# Side-chain swaps in an antibody Fv against a DUF1330 protein

The target was a DUF1330 domain-containing protein from Gammaproteobacteria.

Target sequence: MKALMIIQASITDLEKFKAYSAKAPSVVQQFGGKYVCIRTESEQLEGDNDSRKIVISEWPSMDAARKFWHSHEYQEIKKLRKDAATINVYLVEKN

Starting Fv, numbered sequentially along each chain: VH: QVQLQQSGPELVKPGASVKMSCKASGYTFPLYFMGWVKQRTGQGLEWIGEIFPLFDLVYYNEKFKDKATLTADKSSNTAYMQLSSLTSEDSAVYFCARLELDLEIAMEYWGQGTTVTVSS VL: DIELTQSPASLSASVGETVTITCRASGNINGKLAWYQQKQGKSPQLLVYKASNLADGVPSRFSGSGSGTQYSLKINSLQPEDFGSYYCQHDDVTSPLTFGGGTKLEIK

Structure prediction before any mutation:
């Protein structure tokens, strides 16, 4: 069962987040993830104005996504974005 | 094969704005930084800024932050640069180039350049 | 911010000669330096990345070297197609992308 990792982010420190952005795609790929829905922008249909960006990655399993998330490699680059964004990350199993 | 195709030359008046494009093909556009570089006639290269389309992140050289606006359209694989409040100092060739992070940040692929001429 | 100082600003040489162009960084850049060739009216072309690695298709008469703050591009046995402008460039995720001022290589 594939999994989706869903990120909602608003960047508050561009310099710090650039360092993270430069490394994150390669670590995602290293652990078997791929970005999906990347050719379109999210559209807010209801609710209070929310300008956060939505980024989705697909993973071969929930366990693969968790392995990525808890990996030494990802946890090191995650430090680069500390205090650089308001971010929510969700992991959900895809049928 | 990676290709960056830029829009054609622009002849514009002082005080106007211009928007140029850089259409990418041959790779997954949102996953790479796209940089923009200015070159005045007979002068060197100046970095304007770069955009990372996946997160819609834009980084400007401080010199250009009030002059240039970088955007991207992920559905059409196209990066855009708008220059505002044009003066003769903005007359130049403008290049787009993809940043190669695995080469510890070099630019292997360049557009052909867009010439902007600001004249009264 | 890192500044790159290229020298010489211009250079005249004959076909068959060997020339060296230098790029000095205002601080240690740990080999994160690229070199470009630009022929008149054309886009820059990558020659060297990470100080010493030749880009695909670049003739072996080109070589890059250096470490710390001092870097060089050497062109052995100049050919007619080698005349043009050369730029060094540095970027990493902690500093702005910067170019050297350029070196114009002219036929003598």
């Amino acid at each position: 069962m594939k999994a989706l990792m869903i990120i909602q982010a608003s960047i508050t420190d561009l310099e710090k987040f650039k360092a993270y952005s430069a490394k994150a795609p390669s670590v995602v790929q290293q652990f078997g993830g791929k970005y999906v829905c990347i050719r379109t922008e999210s559209e807010q249909l209801e609710g209070d104005n929310d300008s956060r960006k939505i980024v989705i990655s697909e993973w071969p399993s929930m366990d693969a996504a968790r392995k990525f998330w808890h990996s030494h490699e990802y946890q090191e680059i995650k430090k680069l974005r500390k205090d650089a964004a308001t971010i929510n990350v969700y992991l959900v199993e895809k049928n | 094969q990676v290709q960056l195709q830029q829009s054609g030359p622009e002849l514009v008046k002082p005080g106007a704005s211009v928007k140029m494009s850089c259409k990418a093909s041959g790779y997954t556009f949102p996953l790479y930084f796209m940089g923009w570089v200015k070159q005045r006639t007979g002068q060197g290269l100046e970095w304007i800024g770069e955009i990372f389309p996946l997160f819609d992140l834009v980084y400007y050289n401080e010199k250009f932050k009030d002059k240039a606006t970088l955007t991207a359209d992920k559905s059409s694989n196209t990066a855009y640069m708008q220059l505002s409040s044009l003066t003769s100092e903005d007359s130049a060739v403008y290049f787009c180039a993809r940043l190669e992070l695995d080469l510890e940040i070099a630019m292997e692929y360049w557009g052909q350049g867009t010439t902007v001429t600001v004249s009264s | 911010d890192i500044e790159l100082t290229q020298s010489p600003a211009s250079l005249s040489a004959s076909v068959g000669e060997t020339v060296t162009i230098t790029c000095r960084a205002s601080g240690n850049i740990n080999g994160k330096l690229a070199w470009y060739q630009q022929k008149q009216g054309k886009s820059p072309q990558l020659l060297v990345y990470k100080a010493s690695n030749l880009a695909d298709g670049v003739p072996s008469r080109f070589s890059g070297s250096g470490s710390g703050t001092q870097y060089s591009l050497k062109i052995n046995s100049l050919q007619p197609e080698d005349f043009g402008s050369y730029y060094c460039q540095h970027d990493d995720v902690t500093s702005p992308l910067t170019f050297g001022g350029g070196t114009k290589l002219e036929i003598k």

Every structure and outcome here came from computational prediction, and none was measured.

## Heavy-chain L31F and F55D

We began with heavy-chain L31F and F55D, and predicted affinity fell sharply. In the parent sequence, L31 in CDR-H1 rested against target Y35, while F55 in CDR-H2 lay against target F17 and V55. The variant could not be placed reliably, so it offered no new contacts to inspect. Putting a charge against those nonpolar residues was plausibly costly, although the larger side chain at 31 may have contributed.

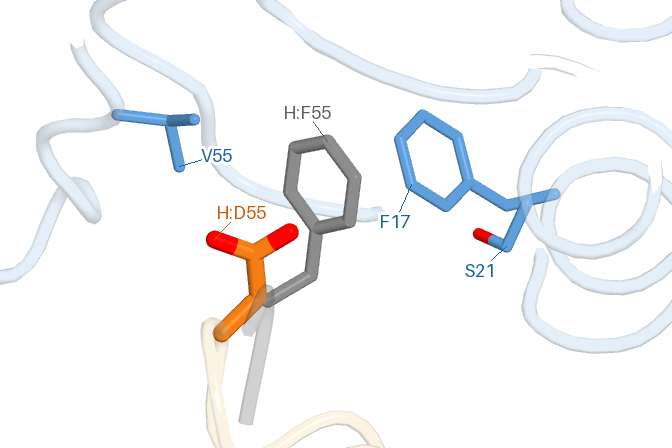
Heavy-chain F55D laid onto the parent's pose near target F17, S21 and V55, with the old side chain gray, the new one orange and target residues blue. Only one of the repeated predictions is pictured each time, with dashes for its possible hydrogen bonds; the text follows the consensus of the predictions, so the two can differ.

## Heavy-chain L31R

Heavy-chain L31R, on its own, came out far behind in the prediction. Leucine had offered target Y35 a compact hydrocarbon surface, and with arginine the binding mode became uncertain. Arginine can stack on aromatic rings, but its length or charge apparently did not suit this spot.

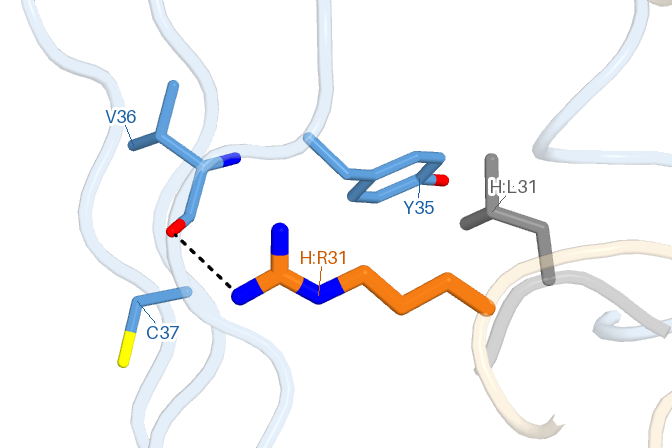
Heavy-chain L31R beside target Y35, V36 and C37.

## Heavy-chain L54F and D56S

Next came heavy-chain L54F with D56S, and again predicted affinity fell a long way. These CDR-H2 residues had done different jobs: L54 nestled against target Y35, I38 and V55, and D56 formed a salt bridge with target K53. No dependable complex emerged. The ring may have been too bulky, and serine gave up the charge, but we could not separate those effects.

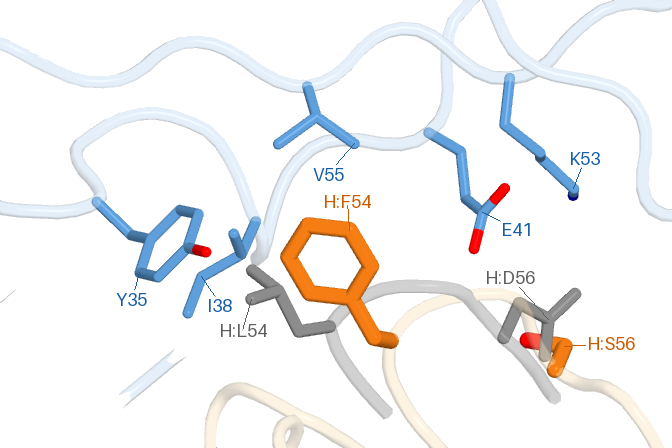
Heavy-chain L54F and D56S with target Y35, I38, E41, K53 and V55.

## Light-chain D91W

With light-chain D91W, in CDR-L3, predicted affinity rose. Aspartate had only grazed target K18, whereas tryptophan lay against it. Remember that lysine carries a hydrocarbon stem beneath its charge, and a broad ring can cover that stem. This probably outweighed the loss of a hydrogen bond between heavy-chain N77 and target R39. The variant became the parent sequence.

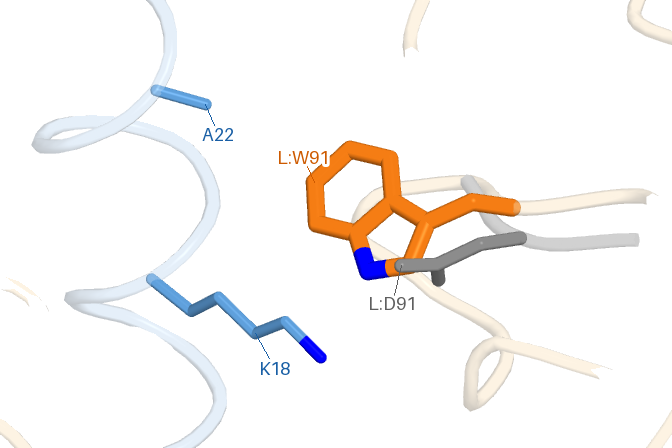
Light-chain D91W next to target K18 and A22.

## Heavy-chain F55Y and L101T

The pairing of heavy-chain F55Y and L101T came out far ahead in the prediction. Y55 kept phenylalanine's contacts with target F17 and V55 and also reached I11 and K53. In CDR-H3, T101 still touched target A22, as leucine had, and added a hydrogen bond to its backbone.

Meanwhile, heavy-chain D56 lost its salt bridge, and heavy-chain Y59 lost its hydrogen bond to the backbone of target K18. Each swap supplied a hydroxyl while preserving nonpolar contact, so either could have driven the gain. Both were carried forward.

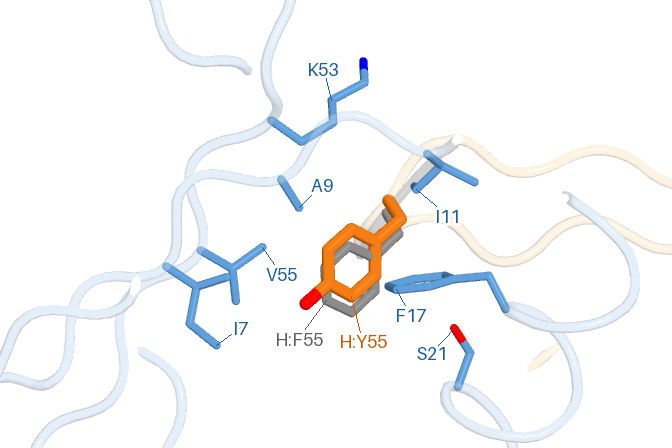
Heavy-chain F55Y among target residues including I11, F17, K53 and V55.

## Heavy-chain L57F and T101S

Predicted affinity fell steeply with heavy-chain L57F and T101S. In CDR-H2, F57 retained leucine's contacts with target I11 and F17 and added L14, while S101 preserved threonine's interactions with target A22. But look at nearby heavy-chain Y59: it lost its hold on target L14 and K18, gaining only a hydrogen bond to E15. The new ring may have displaced it, though losing threonine's methyl could also have mattered.

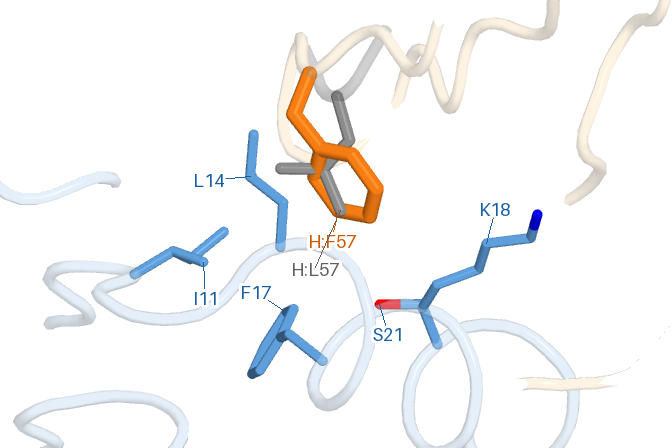
Heavy-chain L57F near target I11, L14, F17 and K18.

## Heavy-chain L31F and Y59F

Combining heavy-chain L31F with Y59F left the design far behind in the prediction, with no well-defined placement. L31 had touched target Y35. Y59, in CDR-H2, had lain along target L14, E15 and K18 and hydrogen-bonded to the L14 backbone. Phenylalanine lacks the hydroxyl for such a bond, but L31F had also featured in an earlier large drop, so the cause stayed open.

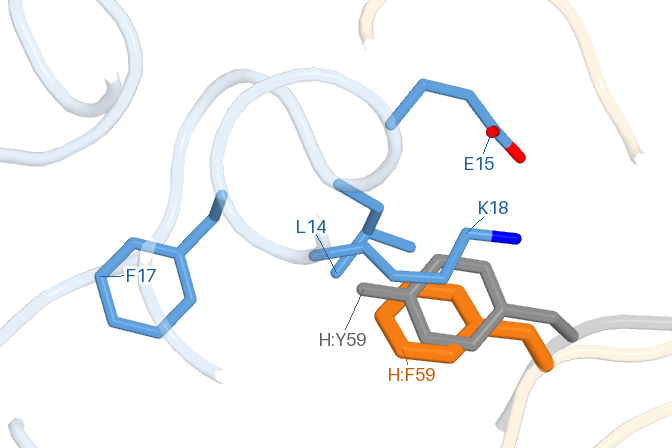
Heavy-chain Y59F alongside target L14, E15, F17 and K18.

## Heavy-chain P30S and L57I

Heavy-chain P30S and L57I together brought a large fall in predicted affinity. In CDR-H1, proline's nonpolar contact with target I38 gave way to a hydrogen bond from serine to the I38 backbone. I57 kept target I11 and F17 and added L14. Heavy-chain D56 regained its salt bridge, while heavy-chain Y59 recovered its bond to target K18 but left E15.

Those contacts did not explain the drop. Perhaps proline's rigidity or leucine's shape mattered more than the added polar bonds.

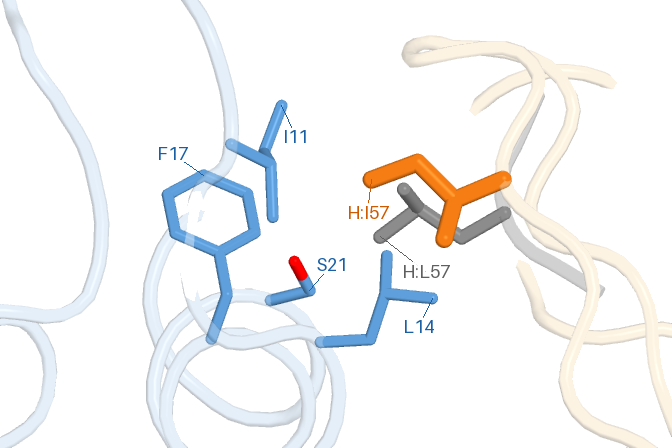
Heavy-chain L57I with target I11, L14, F17 and S21.

## Heavy-chain I105F

In this trial, heavy-chain I105F in CDR-H3 came out behind in the prediction. Isoleucine had made no consistent target contact, whereas phenylalanine reached target A22, and the salt bridge from heavy-chain D56 to target K53 returned. Since both looked favorable, the contacts left the loss unexplained, and the parent sequence stayed.

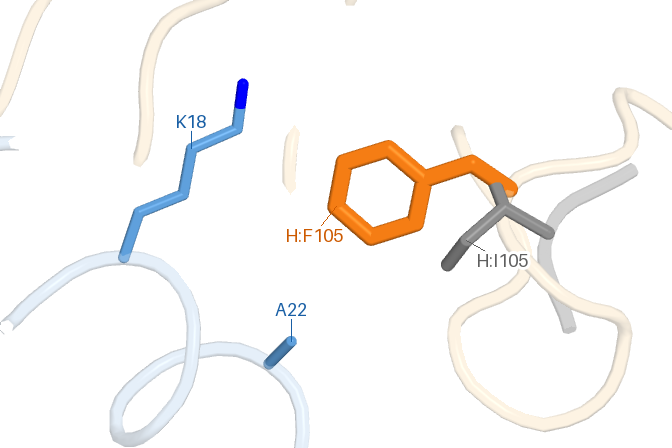
Heavy-chain I105F near target K18 and A22.

## Heavy-chain I105F and light-chain W91A

When heavy-chain I105F was paired with light-chain W91A, predicted affinity rose. Alanine gave up tryptophan's contact with target K18, and F105 now lay against both K18 and A22. The backbone of light-chain V93 gained a hydrogen bond to target K18, and the heavy-chain D56 salt bridge returned. On the other side of the ledger, heavy-chain Y55 left target I11, light-chain V93 left target A19, and heavy-chain T101 lost its hydrogen bond.

Notice that the same phenylalanine had come out behind while the tryptophan was present. The two rings probably competed for room near target K18, although W91A was never tested alone. This pair entered the parent sequence.

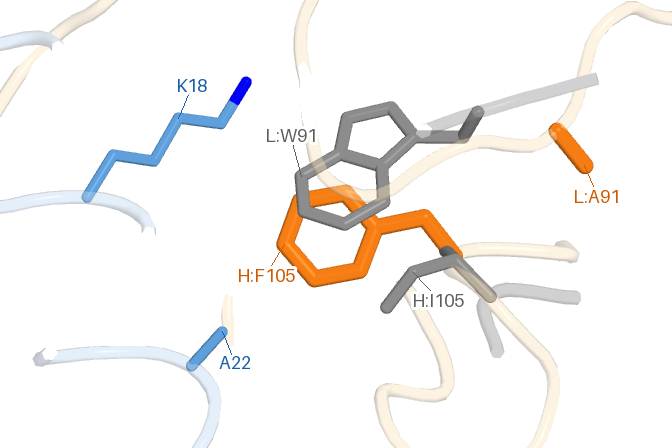
Heavy-chain I105F and light-chain W91A around target K18 and A22.

## Heavy-chain V58F

Heavy-chain V58F left predicted affinity essentially unchanged. Valine and phenylalanine alike only brushed target L14, so this CDR-H2 position seemed to offer a ring little to cover. Elsewhere, heavy-chain T101 recovered its hydrogen bond, and heavy-chain D56 settled against target K53 but also approached the like-charged E41. The swap was not kept.

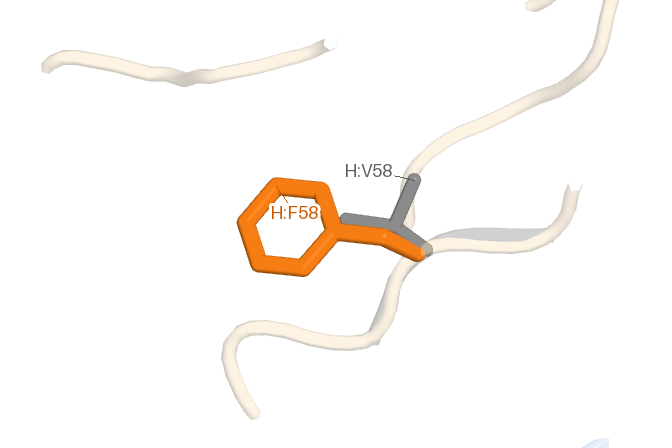
Heavy-chain V58F, with no target residue close enough to be drawn.

## Heavy-chain Y55R and Y59F

With heavy-chain Y55R and Y59F, predicted affinity fell heavily, and the model found no convincing arrangement. Y55 had covered target F17 and V55, and Y59 had hydrogen-bonded to the backbone at target L14 and K18. Arginine brought charge to a nonpolar patch near target K53, while phenylalanine removed the hydroxyl. Either could have been responsible.

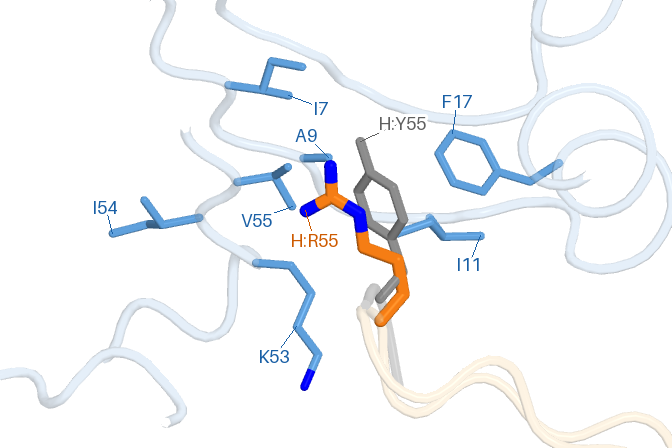
Heavy-chain Y55R laid onto the parent's pose near target I11, F17, K53 and V55.

## Heavy-chain F52S and L57Y

Heavy-chain F52S with L57Y came out a long way behind in the prediction. In CDR-H2, F52 had covered target S21, and serine made no lasting contact, although heavy-chain Y55 picked up S21. Y57 kept target I11 and reached L14 and K53, but lost leucine's contact with F17. Light-chain V93 also lost its hydrogen bond to target K18. Shrinking one side chain while enlarging another likely spoiled the loop's fit.

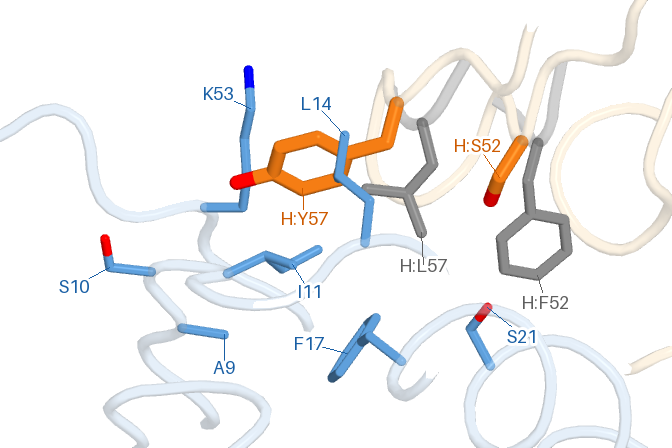
Heavy-chain L57Y and F52S near target I11, L14, F17, S21 and K53.

## Heavy-chain P30T and L54Y

A large fall in predicted affinity followed heavy-chain P30T and L54Y. P30 had rested against target I38, and L54 against target Y35 and V55, but the variant's position on the target was unresolved. Threonine may have loosened CDR-H1, or tyrosine may have overfilled the space that leucine occupied.

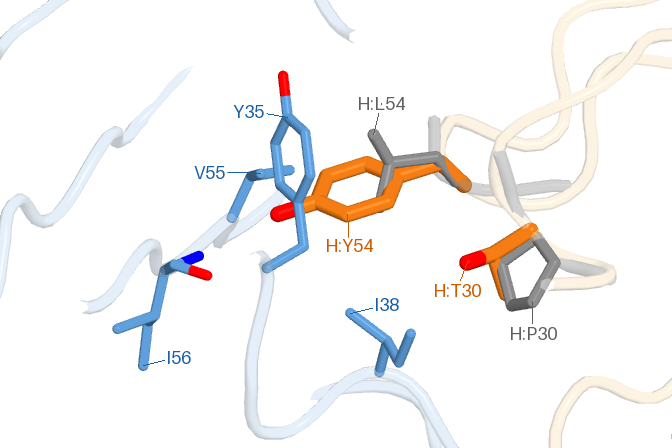
Heavy-chain L54Y and P30T laid onto the parent's pose near target Y35, I38 and V55.

## Heavy-chain L54Q and Y55H

Heavy-chain L54Q and Y55H also came out far behind in the prediction, without a trustworthy complex. Together, leucine and tyrosine had covered target F17, Y35 and V55. Glutamine and histidine are more polar, and probably matched that hydrophobic surface poorly. Neither swap was kept.

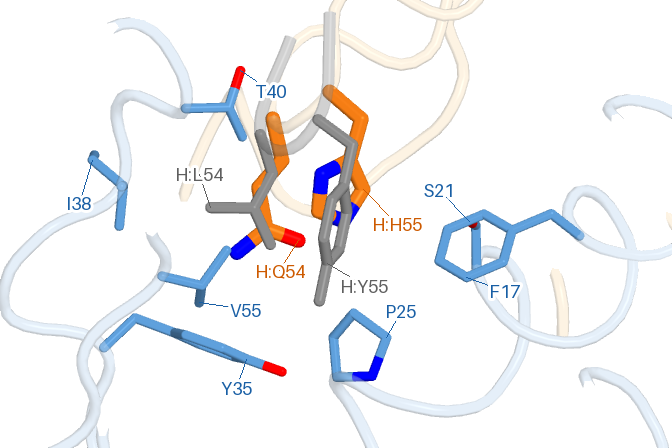
Heavy-chain Y55H and L54Q near target F17, Y35, I38 and V55.

## What this target wanted from a binder

The best design carried heavy-chain F55Y, L101T and I105F, plus light-chain D91A, reached by way of tryptophan. Its interface was confidently modelled, and it came out far ahead of the start in the prediction.

Final sequence: VH: QVQLQQSGPELVKPGASVKMSCKASGYTFPLYFMGWVKQRTGQGLEWIGEIFPLYDLVYYNEKFKDKATLTADKSSNTAYMQLSSLTSEDSAVYFCARLETDLEFAMEYWGQGTTVTVSS VL: DIELTQSPASLSASVGETVTITCRASGNINGKLAWYQQKQGKSPQLLVYKASNLADGVPSRFSGSGSGTQYSLKINSLQPEDFGSYYCQHADVTSPLTFGGGTKLEIK

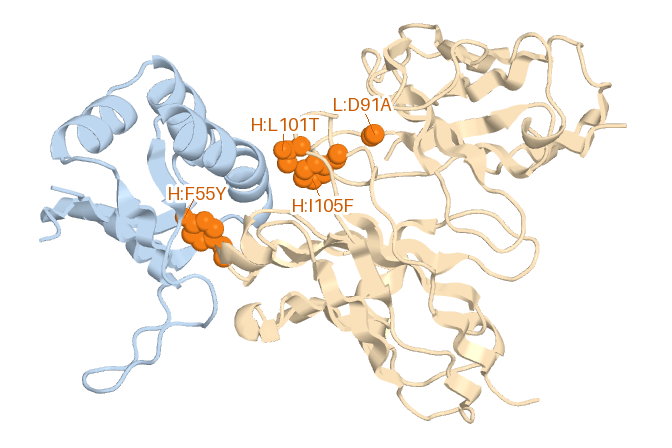
The final complex, with the target pale blue, the binder pale orange and side chains that differ from the start as orange spheres.

So what did the predictions favor? Across target I11, F17, S21, Y35 and V55, they favored closely fitted hydrophobic and aromatic heavy-chain residues: leucines at 31, 54 and 57, phenylalanine at 52 and tyrosine at 55. Heavy-chain P30 covered target I38, and heavy-chain Y59 supplied hydrogen bonds to the target backbone at L14 and K18.

Around target K18 and A22, they favored a single bulky ring from the two CDR3 positions tested together, best as heavy-chain F105 with a small residue at light-chain 91, alongside heavy-chain T101. Charged side chains had matching partners: heavy-chain E50, D56 and framework K74 paired with target K18, K53 and E41, respectively.

The predictions argued against charge at heavy-chain 31 or 55, rings in place of the three leucines, and loss of heavy-chain P30, F52 or the Y59 hydroxyl. Of those warnings, only L31R rested on a lone swap, so the others remained inferences from pairs.